Target, a DUF4298 domain-containing protein from Oligella: MEQQFKHIKQMEHILNQMNELMETLRTTHAQWAEVQADYDALVSYYGSAQWHADNEAYDRGELPKDLPCGVLSEDAVFNLIAEQQAVAVEFVKLGAEILSK

Starting antibody Fv: VH: EVQLQESGPSLVKPSQTLSLTCSVTGDSITKSTWSWIRKFPGNKLEYMGYITYRGNTNYHPSLKSRISITRDTSKNQYYLQLNSVTTEDTATYYCARGMLAYWGQGTSVTVSS VL: DIVLTQSPATLSVTPGDSVSLSCRASQSNRWWFHWYQQKSHESPRLLIKYVTTLLSGIPSRFSGSGSGTDFTLSINSVETEDFGMYFCQQLNLLRATFGGGTKLEIK

Modelled complex:
């Protein structure tokens, strides 16, 4: 039993966890940055004249029956906008906490 | 049909904490973003803040040192807490669903000694 | 924040008159713009969403128009149930602001 060196194993495990987390965050951040143009297009569509016309077509039963149209709900894109802003705020808060140590 | 109902005290003393409850029926509070709005004497409306379907909050900058919005998903309720009130916080308080198409009835709160 | 300025503050009319209520934004905003009616002892009632879209159950005498910074609520042939307060509202990144209101009252 490696009792006298147990702390090295524990510290190595923490190091490996942190390295893996940093790689995941770097990759996710790059993906999030890359999607911003598509996000902007979605937000521009939501509530536009076209979005309203598509909603009227939905109400008249004119959309193809198998077309996914969750984007036409009043809340779906609204909730996404709120969630992105909240996640961004939490990243700023955590960043400030880390850098102020 | 989504319905919202505010409840809480109608009178609060200066320097105390105002606590209000919004009870939601017809939908789960975990499915949308929920807001608090107040209407002052003189008909001025102020948007106070919101809580998201995941429980994250955002507050009007003028209030963020004093305001807290929380929820209890098991009761399908969300709450407003406003600390250190003054007579200038006298208003009718409304809860509302995300796009503000659904508002509660409103509850009148007076801050007075 | 975007400031909404409503005019006039009070509009006195006789039933049957047609009227226009103005709302001017301090800057152009492509986000959300709504009109609300509030009568005494009631919560605000959404009349028109997205500048021009009439909500179900709202009489066709109400209409909305505008773009950029200038928005108008029109009522063709005002009826007695139309008297009350009217508010414009904008929503930008989930932060709403409201106009100061126009009181529509009987002459």
């Amino acid at each position: 039993m490696e009792q006298q060196f147990k702390h090295i194993k524990q510290m190595e495990h923490i190091l490996n966890q942190m390295n893996e987390l940093m790689e995941t965050l770097r990759t996710t951040h790059a993906q999030w940055a890359e999607v911003q143009a598509d996000y902007d297009a979605l937000v521009s569509y939501y509530g536009s004249a076209q979005w309203h016309a598509d909603n009227e077509a939905y109400d008249r039963g004119e959309l193809p029956k198998d077309l996914p149209c969750g984007v036409l709900s009043e809340d779906a894109v609204f909730n996404l906008i709120a969630e992105q802003q909240a996640v961004a705020v939490e990243f700023v808060k955590l960043g400030a906490e880390i850098l102020s140590k | 049909e989504v319905q919202l109902q505010e409840s809480g005290p109608s009178l609060v003393k200066p320097s105390q904490t105002l606590s209000l409850t919004c009870s939601v029926t017809g939908d789960s509070i975990t499915k949308s973003t929920w807001s608090w709005i107040r209407k002052f004497p003189g008909n001025k409306l102020e948007y106070m803040g919101y809580i998201t379907y995941r429980g994250n909050t955002n507050y009007h900058p003028s209030l963020k040192s004093r305001i807290s919005i929380t929820r209890d998903t098991s009761k399908n309720q969300y709450y407003l807490q406003l600390n250190s009130v003054t007579t200038e916080d006298t208003a009718t308080y409304y809860c509302a669903r995300g796009m503000l198409a659904y508002w509660g009835q409103g509850t009148s709160v007076t801050v007075s000694s | 924040d975007i400031v909404l300025t409503q005019s006039p503050a009070t509009l006195s009319v006789t039933p049957g008159d047609s009227v226009s209520l103005s709302c001017r934004a301090s800057q152009s905003n492509r986000w959300w713009f709504h009109w609300y009616q509030q009568k005494s002892h009631e919560s605000p009632r959404l009349l028109i969403k997205y500048v021009t879209t009439l909500l179900s159950g709202i009489p066709s005498r109400f209409s909305g128009s505008g773009s950029g910074t200038d928005f108008t609520l029109s009522i063709n042939s005002v009826e007695t149930e139309d008297f009350g307060m009217y508010f414009c509202q904008q929503l930008n990144l989930l932060r709403a602001t409201f106009g100061g209101g126009t009181k529509l009252e009987i002459k």

The site comprised a helical surface from Phe78 to Glu90, the preceding loop residues Glu74 and Asp75, and a helix-and-loop patch from Val43 to His52. The heavy chain mainly faced the first two regions, while light-chain aromatics covered the third. Binder residues carry H: (heavy) or L: (light), target residues have no prefix, and numbering is sequential along each chain. Nothing was made or assayed; all structures and binding outcomes were computed. Each trial edited the template, the best design up to that point.

## Trial 1

H:T33R, H:N58T and L:Y50I yielded a binder predicted to grip the target less firmly than the template. H:Thr33 had rested against Phe78 and hydrogen-bonded to Asn79, L:Tyr50 had lain against Trp51 and His52, and H:Asn58 had only grazed Gln85. The variant could not be placed reliably. A long arginine may have crowded the threonine's site, and isoleucine offered no ring for the aromatic patch, but neither effect was isolated.

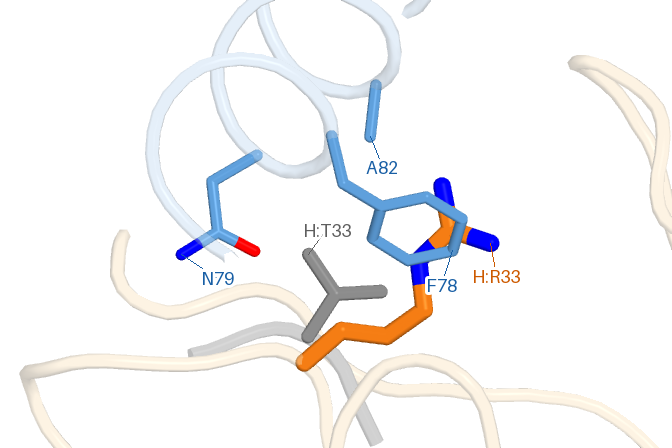
H:T33R is shown near Phe78, Asn79 and Ala82, with the old side chain gray, the new one orange and target residues blue. Only one of the repeated predictions is pictured each time, with dashes for its possible hydrogen bonds; a bond that most other predictions lack is treated as absent in the text.

## Trial 2

H:K31I, L:W32H and L:Y50S amounted to a predicted downgrade in binding. H:Lys31 had made a backbone hydrogen bond to Asn79, and L:Trp32 had covered Tyr46 and Gly47. No dependable pose emerged. Shrinking both L:Trp32 and L:Tyr50 plausibly removed too much surface from the patch around Tyr46 and Trp51.

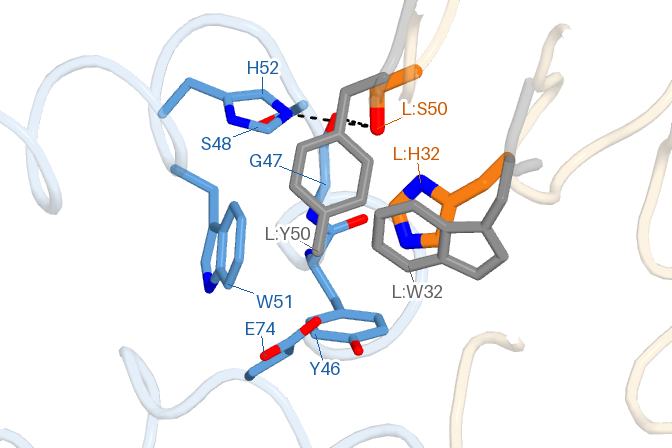
L:Y50S and L:W32H are shown with Tyr46, Gly47, Trp51 and His52.

## Trial 3

With H:S32Y, H:T33N and H:N56L, predicted binding held steady. H:Tyr32 leaned on Asp75 in place of the serine's hydrogen bond, and H:Asn33 only brushed Phe78, Asn79 and Ala82. H:Leu56 gave up the asparagine's hydrogen bond to Glu83 but kept Ala86 and reached Val87, while L:Lys49 met Glu74. New packing may have offset the lost hydrogen bonds. The template was retained.

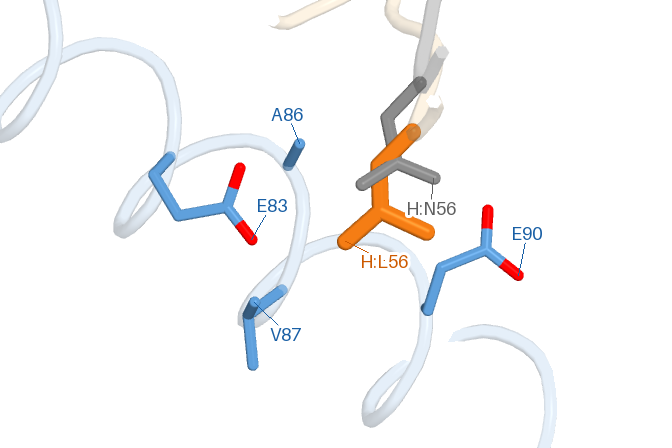
H:N56L is shown with Glu83, Ala86, Val87 and Glu90.

## Trial 4

Predicted affinity for the H:Y53F, L:T53R and L:L93V variant stayed about the same. H:Phe53 kept the tyrosine's contact with Asn79 but lost Glu83, which H:Thr52 picked up. L:Arg53 replaced a faint touch on His52 with hydrogen bonds to His52 and Asn55 and a salt bridge to Asp59. Position L:93 remained marginal. The added polar contacts brought no net gain, perhaps because water competes well for groups at an interface's edge.

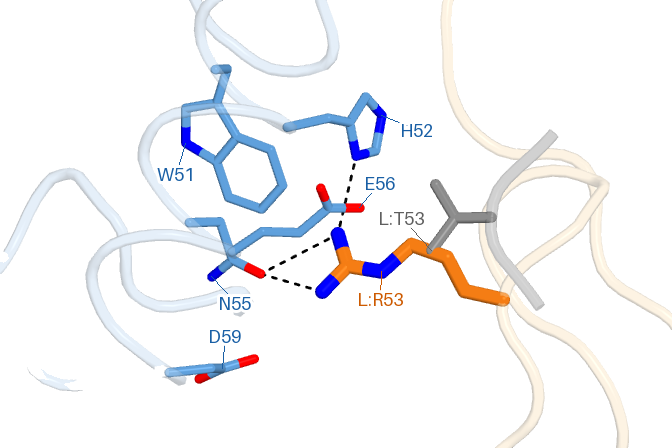
L:T53R is shown with His52, Asn55 and Asp59.

## Trial 5

In silico, the H:R54S variant's affinity was on par with the template's. The arginine had lain against Glu83 without a salt bridge, and the serine hydrogen-bonded to it instead. A positive charge therefore appeared unnecessary here, despite the acidic neighbor. The edit was not carried forward.

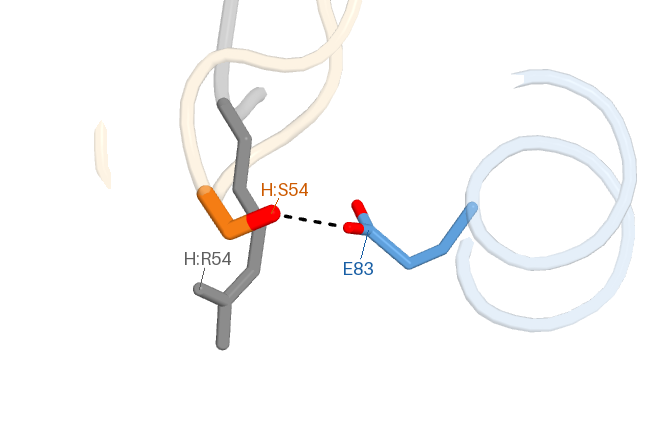
H:R54S is shown beside Glu83.

## Trial 6

L:L93Y yielded a binder expected to grip about as firmly as the template. The tyrosine settled against Gln85, which the leucine had only skimmed. L:Trp32 gained Ile81 and ceded Gly47 to L:Tyr50. Extra bulk against the polar Gln85 seemed to offer little, and the template stood.

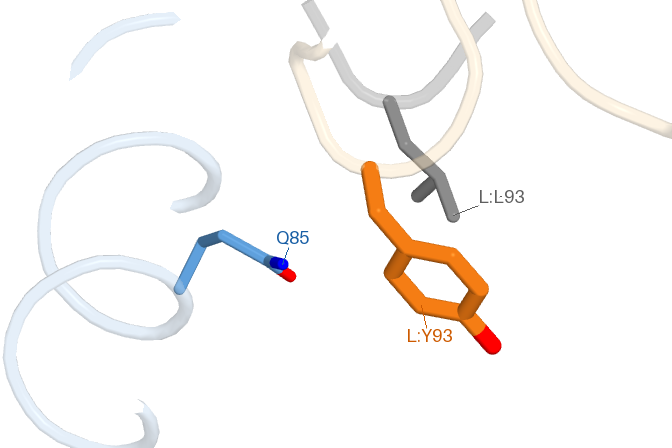
L:L93Y is shown beside Gln85.

## Trial 7

H:R54K, H:A101R and L:Y50F together were a predicted upgrade to binding. H:Lys54 lay against Glu83 as the arginine had. H:Arg101 formed a salt bridge with Glu74, where alanine had made no lasting contact. L:Phe50 kept Trp51 and His52 and added Tyr46 and Gly47, suggesting that this patch needed no hydroxyl on the ring. L:Thr53 moved closer to His52, while L:Trp31 lost Val43 and L:Trp32 lost Gly47. Charge pairing and broader ring contact were both plausible contributors. All three edits entered the template.

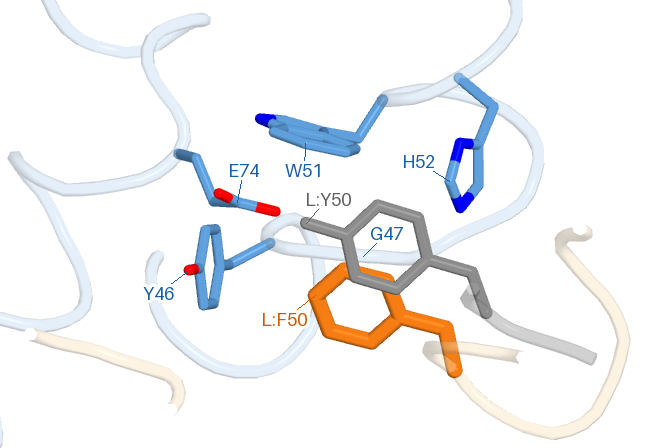
L:Y50F is shown with Tyr46, Gly47, Trp51, His52 and Glu74.

## Trial 8

With H:K31A, H:Y50D and H:G98L, predicted binding deteriorated sharply, and the binder's placement became uncertain. H:Tyr50 had rested on Ala82 and hydrogen-bonded to its backbone, a reach that aspartate lacks. Aspartate also brought negative charge toward an acidic surface. H:Gly98 had sat just at Phe78, possibly leaving no room for leucine. Whether alanine disturbed the backbone bond from H:Lys31 to Asn79 was unknown.

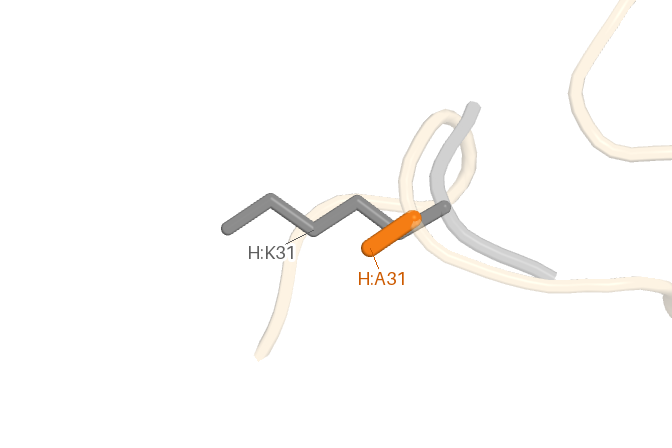
H:K31A is shown, with no target residue near enough to be drawn.

## Trial 9

Predicted affinity for the H:K31R, H:T57D and H:G98S variant went down, again without a trustworthy pose. Arginine preserved the charge of H:Lys31, and H:Thr57 had only grazed Ala86, so the old contacts explained little. Even serine may have been too large beside Phe78, or the new aspartate may have been repelled by nearby glutamates.

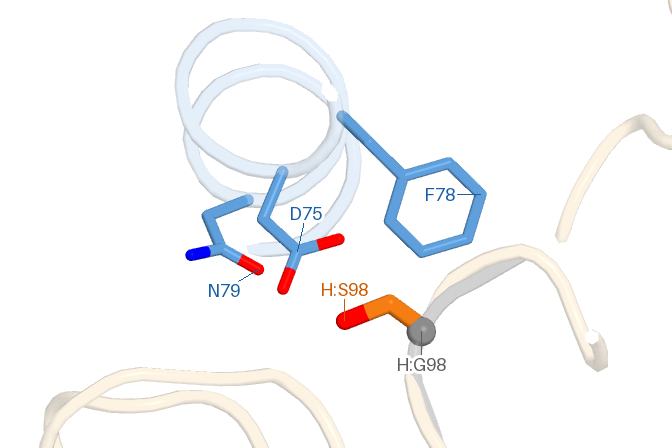
H:G98S is shown with Asp75, Phe78 and Asn79.

## Trial 10

In silico, the affinity of the H:S32G, H:R97G and L:L94F variant declined relative to the template. The glycines removed the hydrogen bond from H:Ser32 and the salt bridge from H:Arg97, both to Asp75. L:Phe94 pressed against Gln85, which leucine had only brushed. The pose shifted, H:Thr33 lost Phe78, and backbone bonds to Asn79 disappeared. New contacts from H:Asn56 to Ala86 and H:Met99 to Asp75 did not compensate, consistent with polar partners for Asp75 helping to anchor the heavy chain.

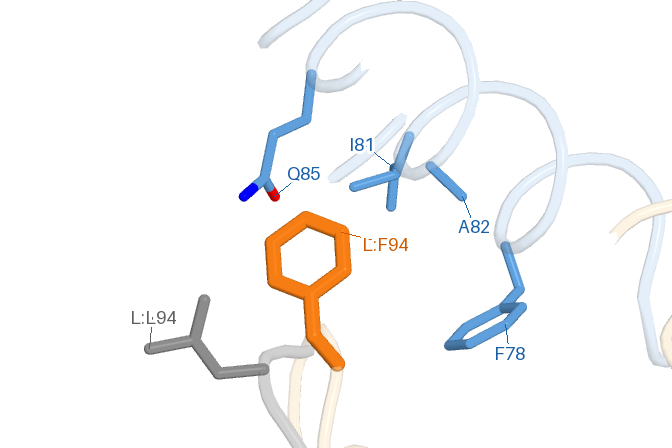
L:L94F is shown with Phe78, Ile81, Ala82 and Gln85, the old binder overlaid on the new pose.

## Trial 11

H:K54S yielded a binder predicted to grip more firmly than the template, and it was carried forward. Serine hydrogen-bonded to Glu83, which lysine had merely lain against. H:Met99 gained a backbone hydrogen bond to Asp75, while the bond from H:Lys31 to Asn79 and a salt bridge from L:Arg30 to Asp40 were lost. Serine had been neutral in trial 5, so its benefit apparently depended on the residue replaced or on the surrounding edits.

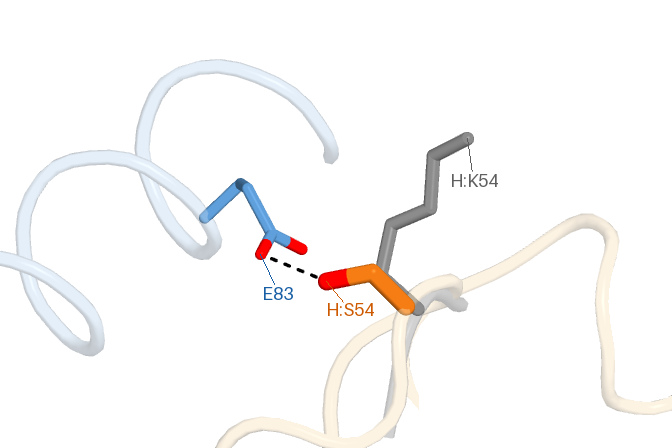
H:K54S is shown beside Glu83.

## Trial 12

H:N56L, L:L94G and L:A96L represented a predicted upgrade to binding and became part of the template. H:Leu56 traded the hydrogen bond to Glu83 for contact along Ala86, Val87 and Glu90, while H:Asn58 lost Ala86. L:Leu96 reached Phe78, where alanine had made no stable contact, and L:Gly94 remained peripheral, near Ile81 and Gln85. Greater nonpolar coverage of the helix was a likely explanation. H:N56L had also appeared in the neutral trial 3, however, and no edit could be credited alone.

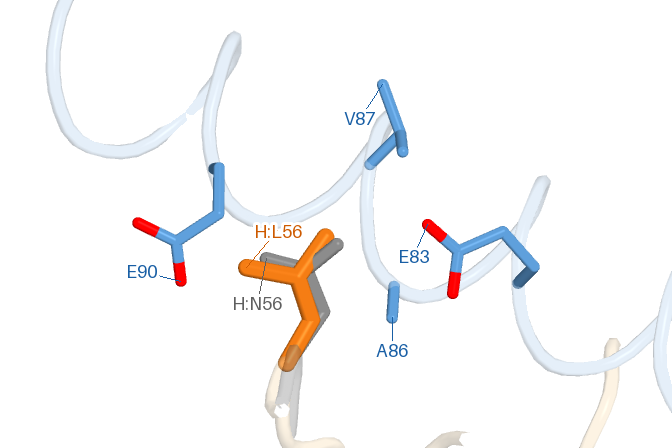
H:N56L is shown with Glu83, Ala86, Val87 and Glu90.

## Trial 13

With H:Y53H, H:G98R and H:R101N, predicted binding deteriorated greatly. H:Arg98 contacted Phe78 and formed a salt bridge with Asp75, and the light-chain tryptophans gained contacts. However, H:Asn101 lost the salt bridge to Glu74, H:His53 only skimmed Asn79 and Glu83, and H:Met99 lost its backbone bond to Asp75. The new charge pair evidently did not make up for these losses, and its bulk may have disturbed the loop.

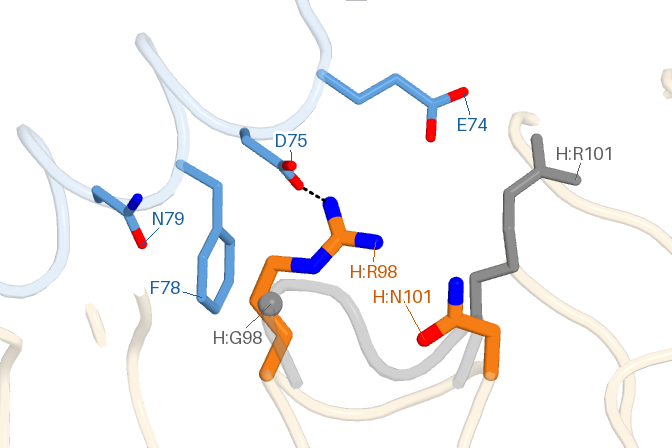
H:G98R and H:R101N are shown with Glu74, Asp75, Phe78 and Asn79.

## Trial 14

Predicted affinity for the L:W31D variant stayed about the same. The tryptophan had covered Ser44, Gly47 and Ser48 and hydrogen-bonded to the Tyr46 backbone, whereas aspartate made no persistent contact. The contacts did not explain this tolerance, which suggested that the ring contributed little overall. The template kept the tryptophan.

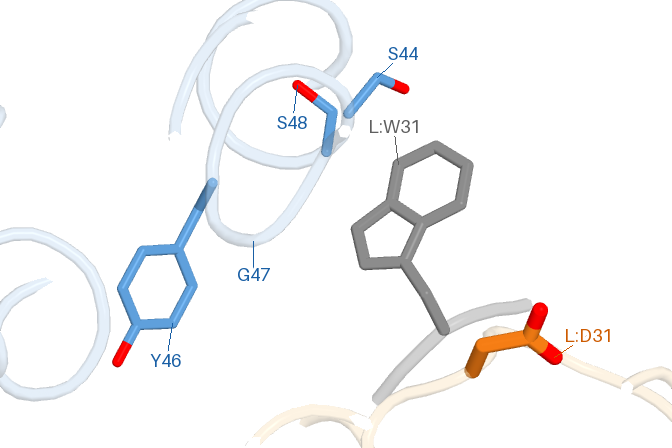
L:W31D is shown with Ser44, Tyr46, Gly47 and Ser48.

## Trial 15

In silico, the affinity of the H:T33A, H:L56I and H:G98D variant fell far below the template's, and no reliable complex was obtained. Alanine lacked the hydroxyl that H:Thr33 offered Asn79, and isoleucine altered the shape lying along Ala86, Val87 and Glu90. Aspartate at H:98 put a negative charge beside Asp75 and Phe78, where repulsion or crowding seemed likely.

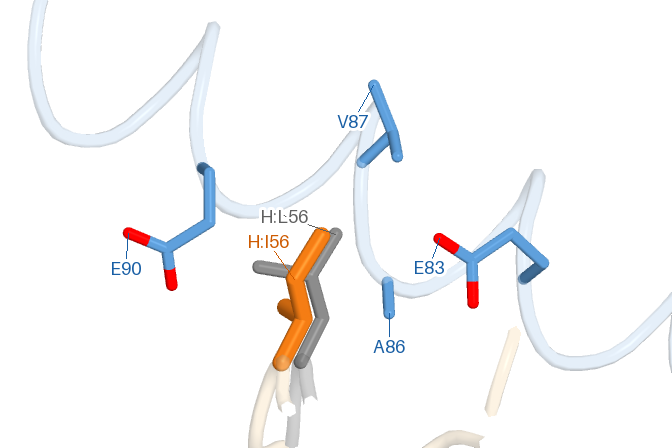
H:L56I is shown with Glu83, Ala86, Val87 and Glu90.

## Final design

The best design came from trial 12: VH: EVQLQESGPSLVKPSQTLSLTCSVTGDSITKSTWSWIRKFPGNKLEYMGYITYSGLTNYHPSLKSRISITRDTSKNQYYLQLNSVTTEDTATYYCARGMLRYWGQGTSVTVSS VL: DIVLTQSPATLSVTPGDSVSLSCRASQSNRWWFHWYQQKSHESPRLLIKFVTTLLSGIPSRFSGSGSGTDFTLSINSVETEDFGMYFCQQLNLGRLTFGGGTKLEIK

It differed from the start by H:R54S, H:N56L, H:A101R, L:Y50F, L:L94G and L:A96L. Its predicted binding was far stronger, and its interface was modelled with confidence.

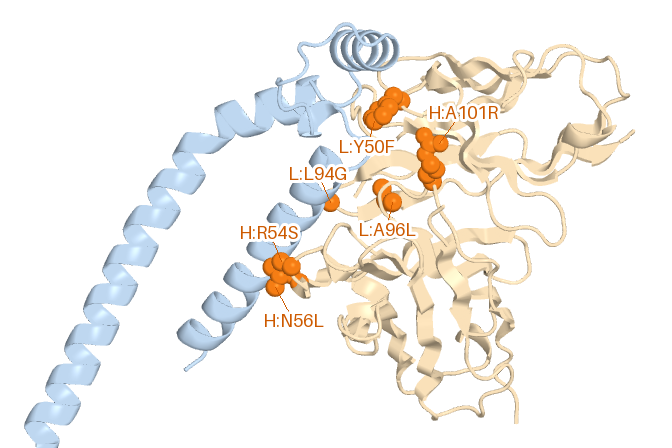
The final complex is shown with the target pale blue, the binder pale orange and side chains differing from the start as orange spheres.

## Preferences of the target

The predictions favored positive partners for the acidic loop, with H:Arg97 at Asp75 and H:Arg101 and L:Lys49 at Glu74. They favored nonpolar cover for Phe78 from H:Met99, L:Leu91 and L:Leu96, and leucine at H:56 along Ala86 and Val87. Hydroxyl-bearing residues suited the helix's polar groups: H:Thr33 at Asn79, H:Tyr50 at the Ala82 backbone, and H:Thr52 and H:Ser54 at Glu83, with H:Tyr53 alongside. The patch around Tyr46 and Trp51 appeared to prefer aromatics at L:32 and L:50, whereas L:31 and L:93 tolerated change.

The predictions argued against stripping the partners of Glu74 or Asp75, adding aspartate near the acidic surface, removing the ring at L:50, or replacing H:Gly98. Every variant with a side chain at H:98 fared worse, although each carried other edits, so these cautions remained inferences.